The starting design was a 63-residue minibinder modelled with its strands lying across a mostly helical face of the target, a bacterial co-chaperone DjlA N-terminal domain-containing protein.

Target: MFGRFRKSAAPREPTGGERLEAAVRNALPDADTETIHVVTAMAGLLAAVAYADRTFSDAELARVRQELGRIHGMTSAGLDAICSVLEQHLVEFSTLEIPRCCRTLLDLADRELRVEILEALVALGAADGSLSTPETNVLRLVTKSLGLSQQDYNEAQRHYRERIAAIPKND

Starting design: SEEEIIEIALKELKKQGVNYTKEDVMLVAEYKENMYVLYFPDDYYMLTIKDGKPSIEKLEYDQ

Structure prediction before any mutation:
């Protein structure tokens, strides 16, 4: 009599990706579906880089908010909701969701946008001065999965280094 | 160690006729205790170690 219920018959819980999309849609009510999907994938990949070493600091959270805050129409309340979902599903975004996020961007974002997203991911990973080995490995996987080359990745790192070197000394 | 995880995974994959080398591994990510996702250029796999016995399965990201 025990075990008559099969696990496969239970209703499926939403994935972290499904919950993230809902939060993005609520945060950007005027955006079209493709924009919602692109922003969702970008947010998932930011979480993947931030959690690459299996920690998620307040500084990393602030950087994720900064990158997503550049999106037209994004509000502080929307960022709070999105970041809450990211924090609840960090393992999923840093493992199972990476290929789906990359597939979405490959399908919906042109090359220029994919390069810009890669640059944002590099900026997040390098913000503490250097990329860790886990961050480097995630970034290399993402670069390839976005249909970009090693040269594109090297250029994104060079642009980041030039950007921080160009910050004015307060002379 | 990550190198030990890679060696175990490559051995299990070879049993299934999948012949990757260490240089083919792009990322190893811990999913849960004793469960690791390994990423290769075109596919990815879950390695599970249970009671010292490894097993590996191909993952799908499709619907």
């Amino acid at each position: 009599m025990f075990g008559r219920f099969r696990k496969s018959a239970a209703p499926r819980e939403p994935t972290g990706g499904e919950r993230l999309e809902a939060a993005v849609r609520n945060a950007l009510p005027d955006a079209d579906t493709e924009t919602i999907h692109v922003v969702t994938a970008m947010a998932g990949l930011l979480a993947a880089v931030a959690y690459a070493d299996r920690t998620f600091s307040d500084a990393e959270l602030a950087r994720v908010r900064q990158e997503l805050g550049r999106i037209h129409g994004m509000t502080s309340a929307g960022l709070d909701a999105i970041c809450s979902v990211l924090e609840q599903h960090l393992v999923e975004f840093s493992t199972l969701e990476i290929p789906r996020c990359c597939r979405t961007l490959l399908d919906l974002a042109d090359r220029e946008l994919r390069v810009e997203i890669l640059e944002a991911l590099v900026a997040l990973g390098a913000a503490d001065g250097s990329l860790s080995t886990p961050e480097t490995n995630v970034l290399r996987l993402v670069t390839k999965s976005l249909g970009l080359s090693q040269q594109d990745y090297n250029e994104a790192q060079r642009h980041y280094r030039e950007r921080i070197a160009a910050i004015p000394k307060n002379d | 160690s990550e190198e030990e995880i890679i060696e175990i995974a490559l051995k299990e994959l070879k049993k299934q006729g999948v012949n990757y080398t260490k240089e083919d591994v792009m990322l190893v990510a811990e999913y849960k205790e004793n469960m690791y996702v390994l990423y290769f250029p075109d596919d990815y796999y879950m390695l599970t170690i249970k009671d010292g016995k490894p097993s590996i399965e191909k993952l799908e990201y499709d619907q």

On the binder's first strand, M26 and L27 sat around target L141, the E30 backbone hydrogen-bonded to target R54, and Y31 covered target V91, T95 and L96. Binder Y39 on the second strand, Y44 on the third and Y61 in the C-terminal loop gathered around target P99. All structures and outcomes here were computed, and none was checked by experiment.

## Round 1: M26A/V37L

Binder M26 rested on target L141 and K144, while V37, on the second strand, grazed target T95 and L96. The variant underperformed in silico and was dropped. L37 settled against both target residues, but A26 hardly reached the surface and binder Y39 lost its packing on target T95. Those losses probably outweighed the added contact.

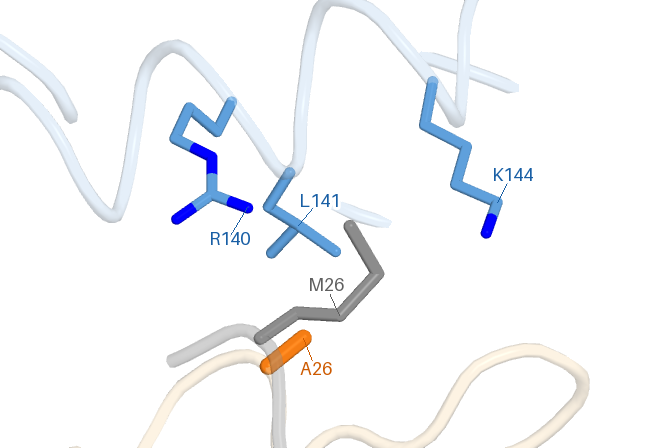
M26A near target L141 and K144, with the old side chain gray, the new one orange and target residues blue. Dashes in these pictures mark polar contacts in a single prediction; the text counts only contacts that most of the models share.

## Round 2: L27W/D62Y

Binder L27 lay against target N137, V138 and L141, and loop residue D62 brushed target R100. The result was a predicted loss. W27 traded target N137 for T95 and I98, Y62 reached the target's N-terminal segment, and the binder shifted, perhaps to accommodate the bulky indole.

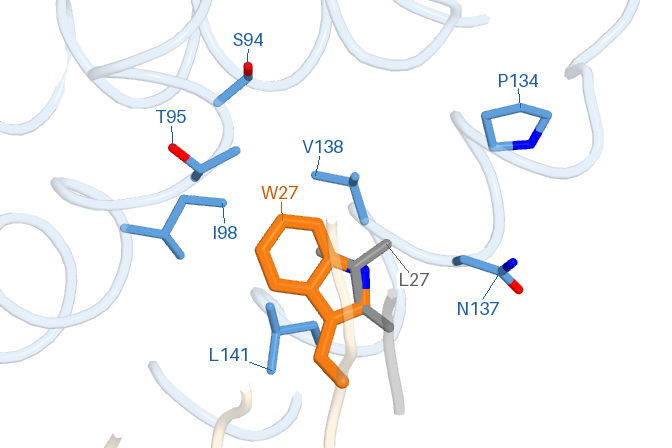
L27W among target T95, I98, N137, V138 and L141.

## Round 3: Y61L/Q63H

Binder Y61 leaned on target P99 and R103, hydrogen-bonding to the latter, while Q63 skimmed target R100. This pair came out ahead in the prediction and became the working design. L61 gave up the hydrogen bond but added packing against target R100, and H63 stayed peripheral. Leucine may suit the proline ring and arginine stems here, though neither change was tried alone.

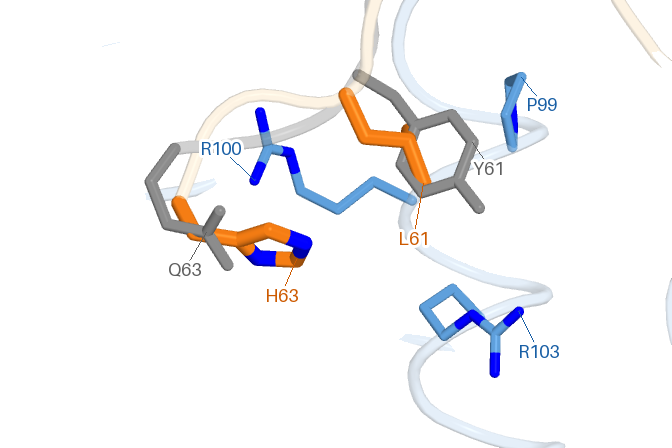
Y61L/Q63H beside target P99, R100 and R103.

## Round 4: A29Y/L61W

Binder A29, on the first strand, lightly touched target R54, S94 and T95, and L61 covered target P99, R100 and R103. A large predicted loss followed. The binder could not be placed reliably, so there were no contacts to interpret. Either larger ring might have crowded the interface.

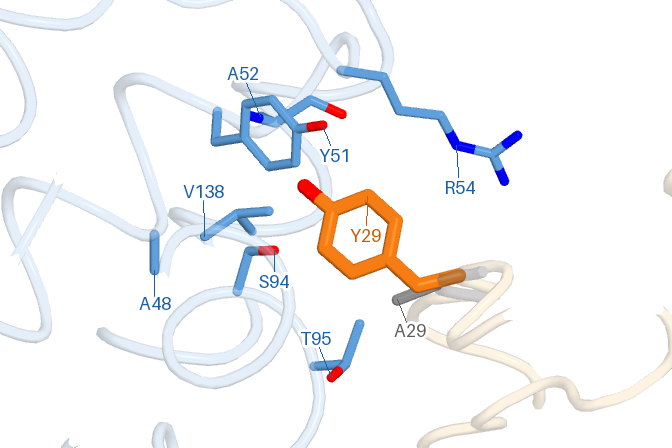
A29Y near target R54, S94 and T95.

## Round 5: E30D/Y39W

Binder E30 held target R54 through its backbone. Y39 contacted target T95, P99 and L141 and hydrogen-bonded to the T95 backbone. The prediction was essentially unchanged, and the working design stayed. D30 kept the backbone bond, while W39 lost its hydrogen bond and target P99. A new salt bridge from binder D62 to target R100, with closer packing by binder V37, may have compensated.

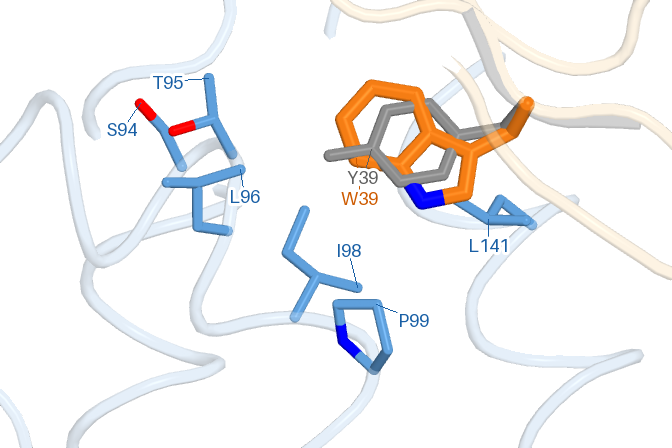
Y39W with target T95, P99 and L141.

## Round 6: P41L/H63Y

In the binder's loops, P41 rested on target K144 and H63 grazed target R100. The variant came out behind in the prediction. L41 kept the same partner, and Y63 only brushed target M1. The contacts did not explain the loss, although proline may have helped shape its turn.

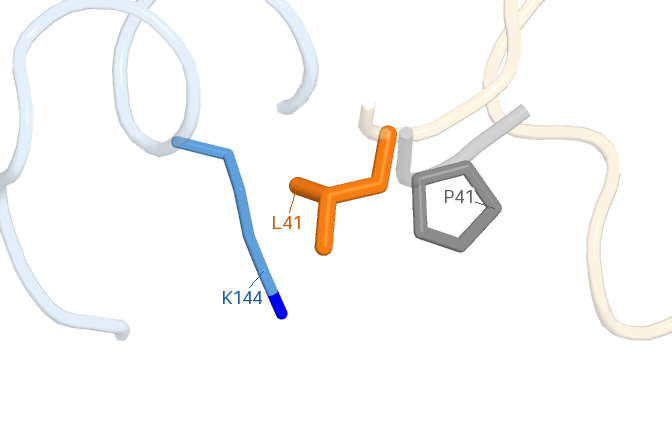
P41L next to target K144.

## Round 7: V37I/Y39R

On the second strand, binder V37 just reached target T95 and L96, while Y39 spanned target T95, P99 and L141. The pair underperformed badly in silico. No dependable placement emerged, plausibly because arginine brought a charge onto a largely nonpolar patch, though the isoleucine could have contributed.

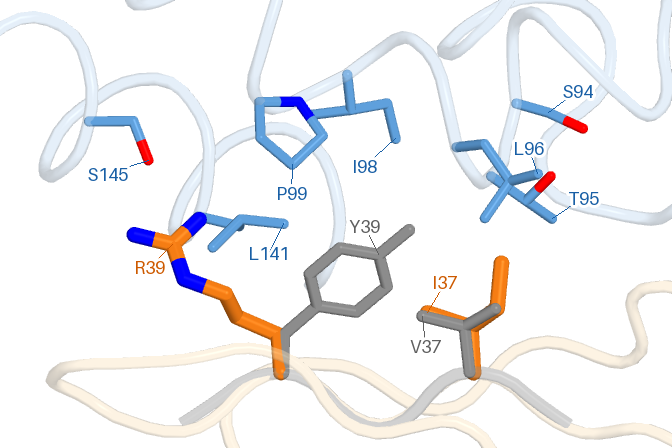
V37I/Y39R laid onto the earlier design's pose, near target T95, L96, P99 and L141.

## Round 8: M26L/Y31L

Binder M26 lay on target L141 and K144, and Y31 on target V91 and L96. The predicted loss was large. L26 retained only target L141, while L31 left target V91 and met F2, T95 and L96. Leucine may have been too short to replace the tyrosine ring.

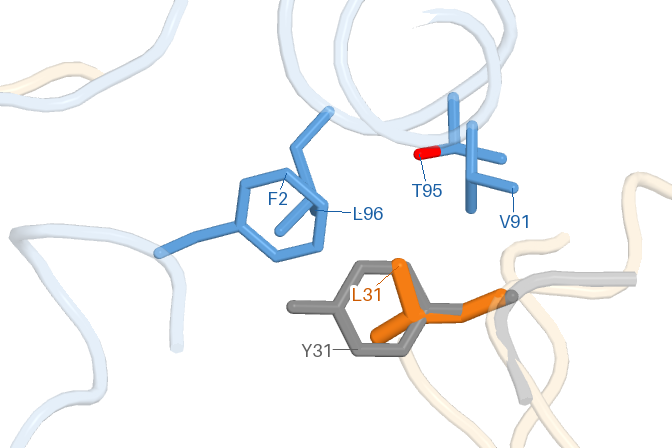
Y31L among target F2, V91, T95 and L96.

## Round 9: M26L/D62Y

Binder M26, against target L141 and K144, was now changed alongside D62, whose backbone bonded to target R100. The variant came out level in the prediction and was not kept. L26 held both partners and Y62 made no lasting contact, while binder Y44 and L59 gained target L96. Since M26L was tolerated here, Y31L was the likelier problem in round 8.

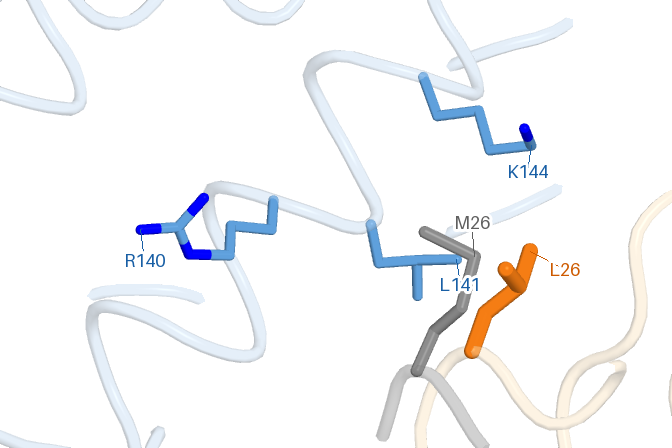
M26L beside target R140, L141 and K144.

## Round 10: Y39P/L61F

Binder Y39 bridged target T95, P99 and L141, and L61 sat on target P99, R100 and R103. This combination fell far behind in the prediction. The binder shifted, with P39 keeping only target L141 and F61 missing target R103. Proline lacks an amide hydrogen for strand pairing, so it may have distorted the sheet.

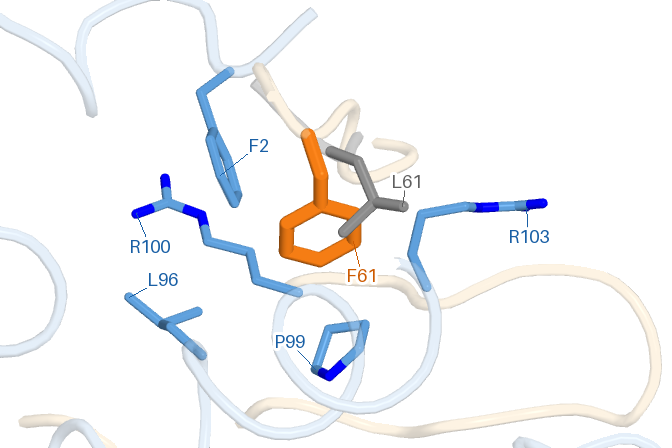
L61F near target P99, R100 and R103.

## Round 11: A29E/E30I

Binder A29 sat just within reach of target R54, S94 and T95, and E30 made the backbone bond to that arginine. The outcome was a heavy predicted loss. With the binder's position uncertain, any explanation is tentative, but glutamate may not have fitted where alanine did.

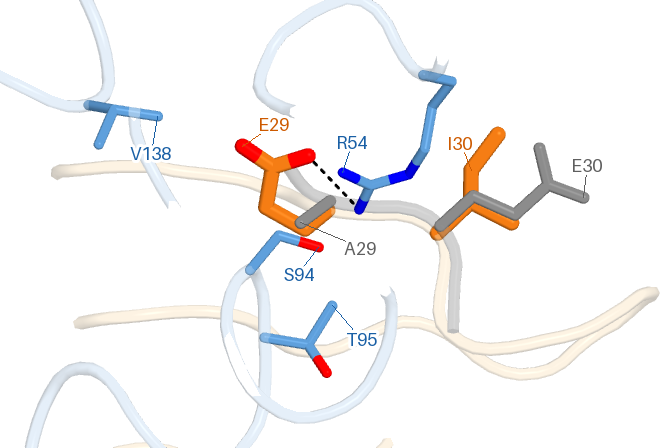
A29E/E30I with target R54, S94, T95 and V138.

## Round 12: L59M/L61H

In the binder's C-terminal loop, L59 skimmed target L96 and L61 contacted target P99, R100 and R103. In silico, the variant underperformed. M59 remained marginal and H61 kept only target P99, suggesting that the more polar histidine covered the arginine stems poorly.

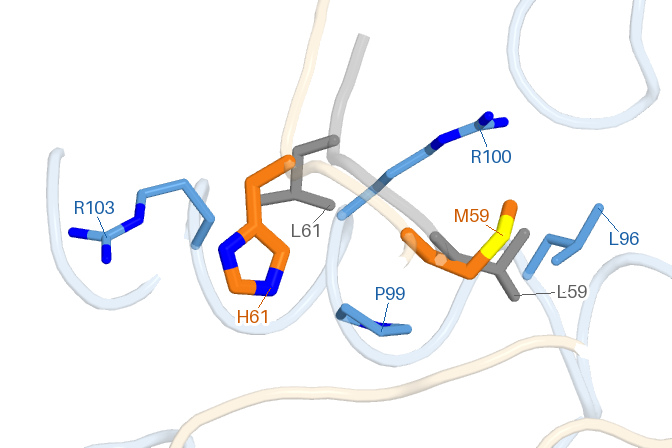
L59M/L61H beside target L96, P99, R100 and R103.

## Round 13: Y39M/D62E

Binder Y39 hydrogen-bonded to the backbone of target T95, and the D62 backbone to target R100. Changing both gave a predicted loss. M39 preserved the packing and added target I98, but both hydrogen bonds disappeared. Each had been lost before without net cost, so losing the aromatic ring may also have mattered.

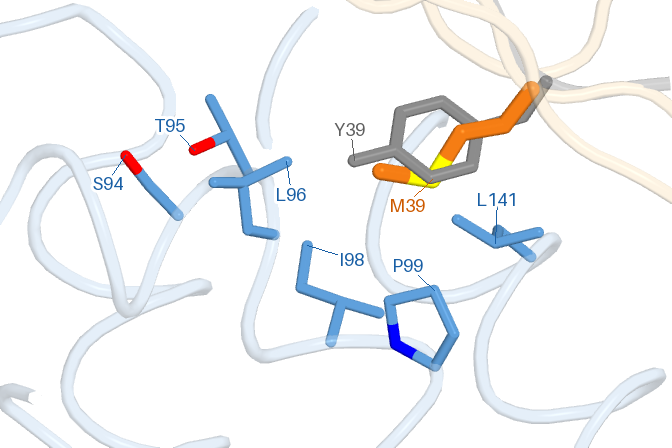
Y39M among target T95, I98, P99 and L141.

## Round 14: A29N/Y31T

Binder A29 made glancing contact with target R54, S94 and T95, while Y31 covered target V91 and L96. The pair came out far behind in the prediction. N29 hydrogen-bonded to target R54 and the S94 backbone, but binder E30 lost its bond, and T31 reached only target T95. New polar contacts apparently could not repay those losses.

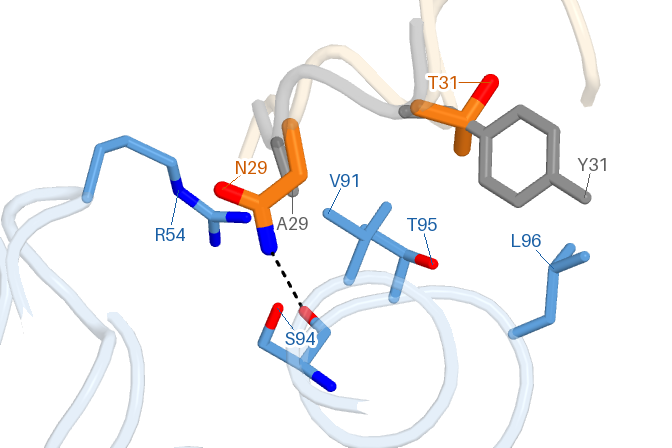
A29N/Y31T near target R54, V91, S94, T95 and L96.

## Round 15: L61F/H63M

Binder L61 rested on target P99, R100 and R103, whereas H63 scarcely met target R100. This variant outperformed the working design in silico and replaced it. F61 kept leucine's partners, M63 lay against target R103, and binder L59 closed onto target L96. Broader nonpolar coverage probably helped, though the credit could not be divided. The result also pointed to Y39P as the trouble in round 10.

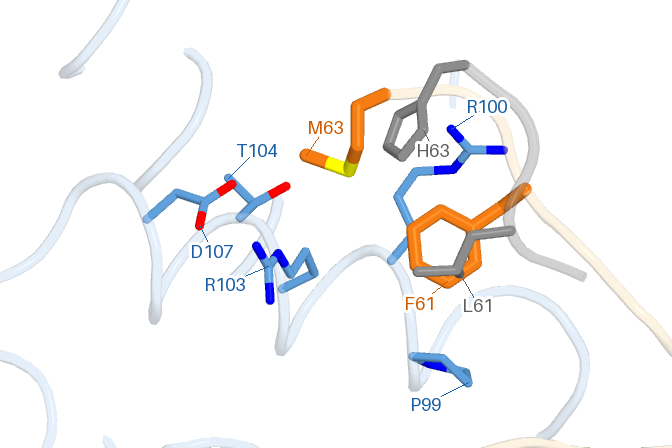
L61F/H63M with target P99, R100, R103, T104 and D107.

## Round 16: Y39W/Y44R

Binder Y39 bonded to the backbone of target T95. Y44 now did likewise with target L96, while resting on it and on target P99. The changes produced a large predicted loss. Both bonds vanished, and neither R44 nor binder L59 held target L96. Y39W had been tolerated in round 5, making the arginine the stronger suspect.

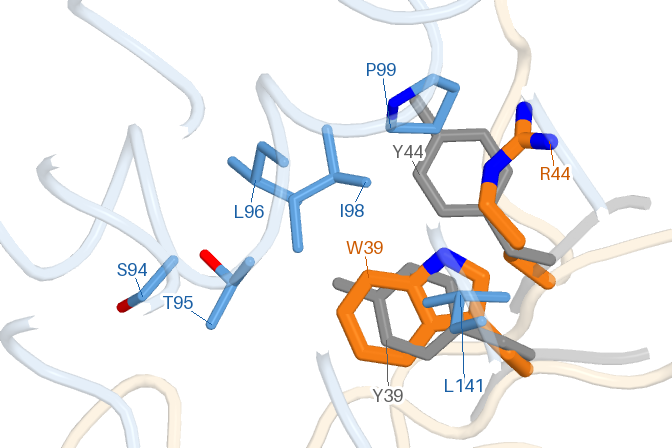
Y39W/Y44R among target T95, L96, I98, P99 and L141.

## Round 17: L27Q/Y44F

Binder L27 nestled against target N137, V138 and L141, and Y44 against target L96 and P99. The variant underperformed severely in silico. Q27 retained only target N137, F44 only target P99, and binder M63 left target R103. Polar glutamine on a hydrophobic patch and the missing tyrosine hydroxyl could both have contributed.

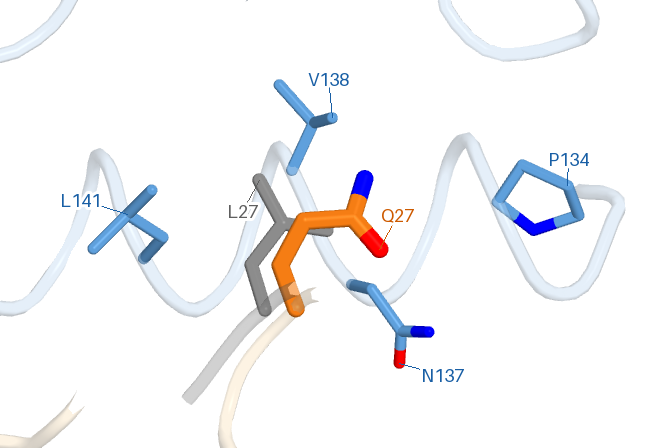
L27Q beside target P134, N137, V138 and L141.

## Round 18: Y39I/D62E

Binder Y39 lay across target T95, P99 and L141, and the D62 backbone bonded to target R100. The prediction put this pair far behind. I39 lost both packing and hydrogen bonding to target T95, E62 had no stable partner, and binder L59 left target L96. Isoleucine probably lacked the reach of tyrosine.

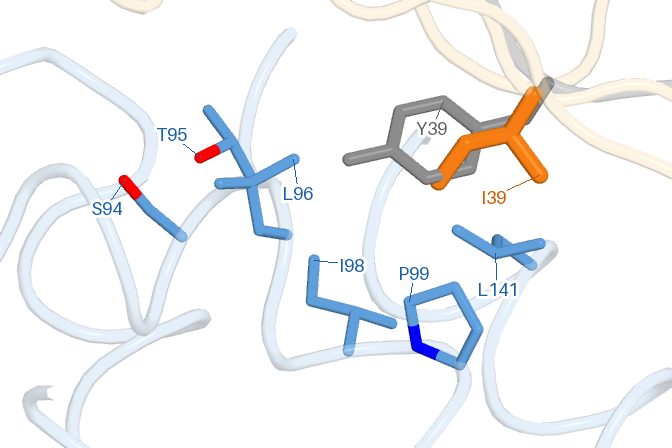
Y39I near target T95, P99 and L141.

## The final design and what the predictions favor

The best design came from round 15. It carried Y61F/Q63M relative to the start and came out far ahead of it in the prediction.

Final design: SEEEIIEIALKELKKQGVNYTKEDVMLVAEYKENMYVLYFPDDYYMLTIKDGKPSIEKLEFDM

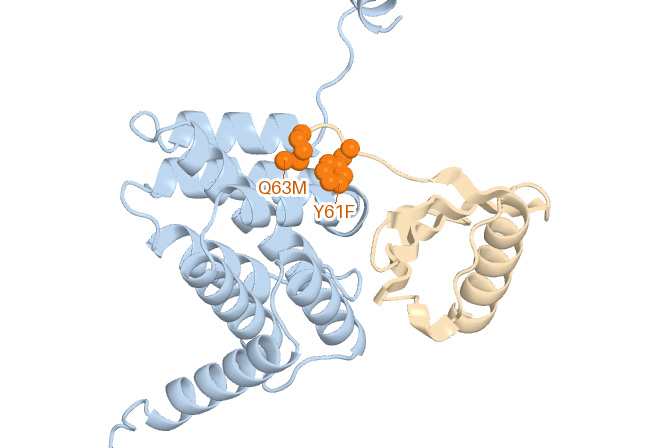
The final complex, with the target pale blue, the binder pale orange and side chains that differ from the start as orange spheres.

The predictions favor a binder that lays hydrophobic and aromatic side chains across the target's helices. Target V138 and L141 suit leucine at binder position 27, with methionine or possibly leucine at 26. Tyrosines are favored at binder 31, over target V91 and L96, and at 39 and 44, where they combine packing with hydrogen bonds to the target backbone at T95 and L96. Tryptophan was the only replacement at 39 tolerated in any pairing. Near target R54, the favored arrangement is a small alanine at binder 29 beside a backbone hydrogen bond from 30.

Both predicted gains came from the binder's tail, where phenylalanine at 61 and methionine at 63 gave the best pairing against target P99, R100 and R103. Because changes came in pairs, individual preferences remain inferences. With that caution, the predictions argue against arginine at binder 39 or 44, proline in the second strand, larger residues at 29, shorter ones at 31, and bulky or polar replacements at 27.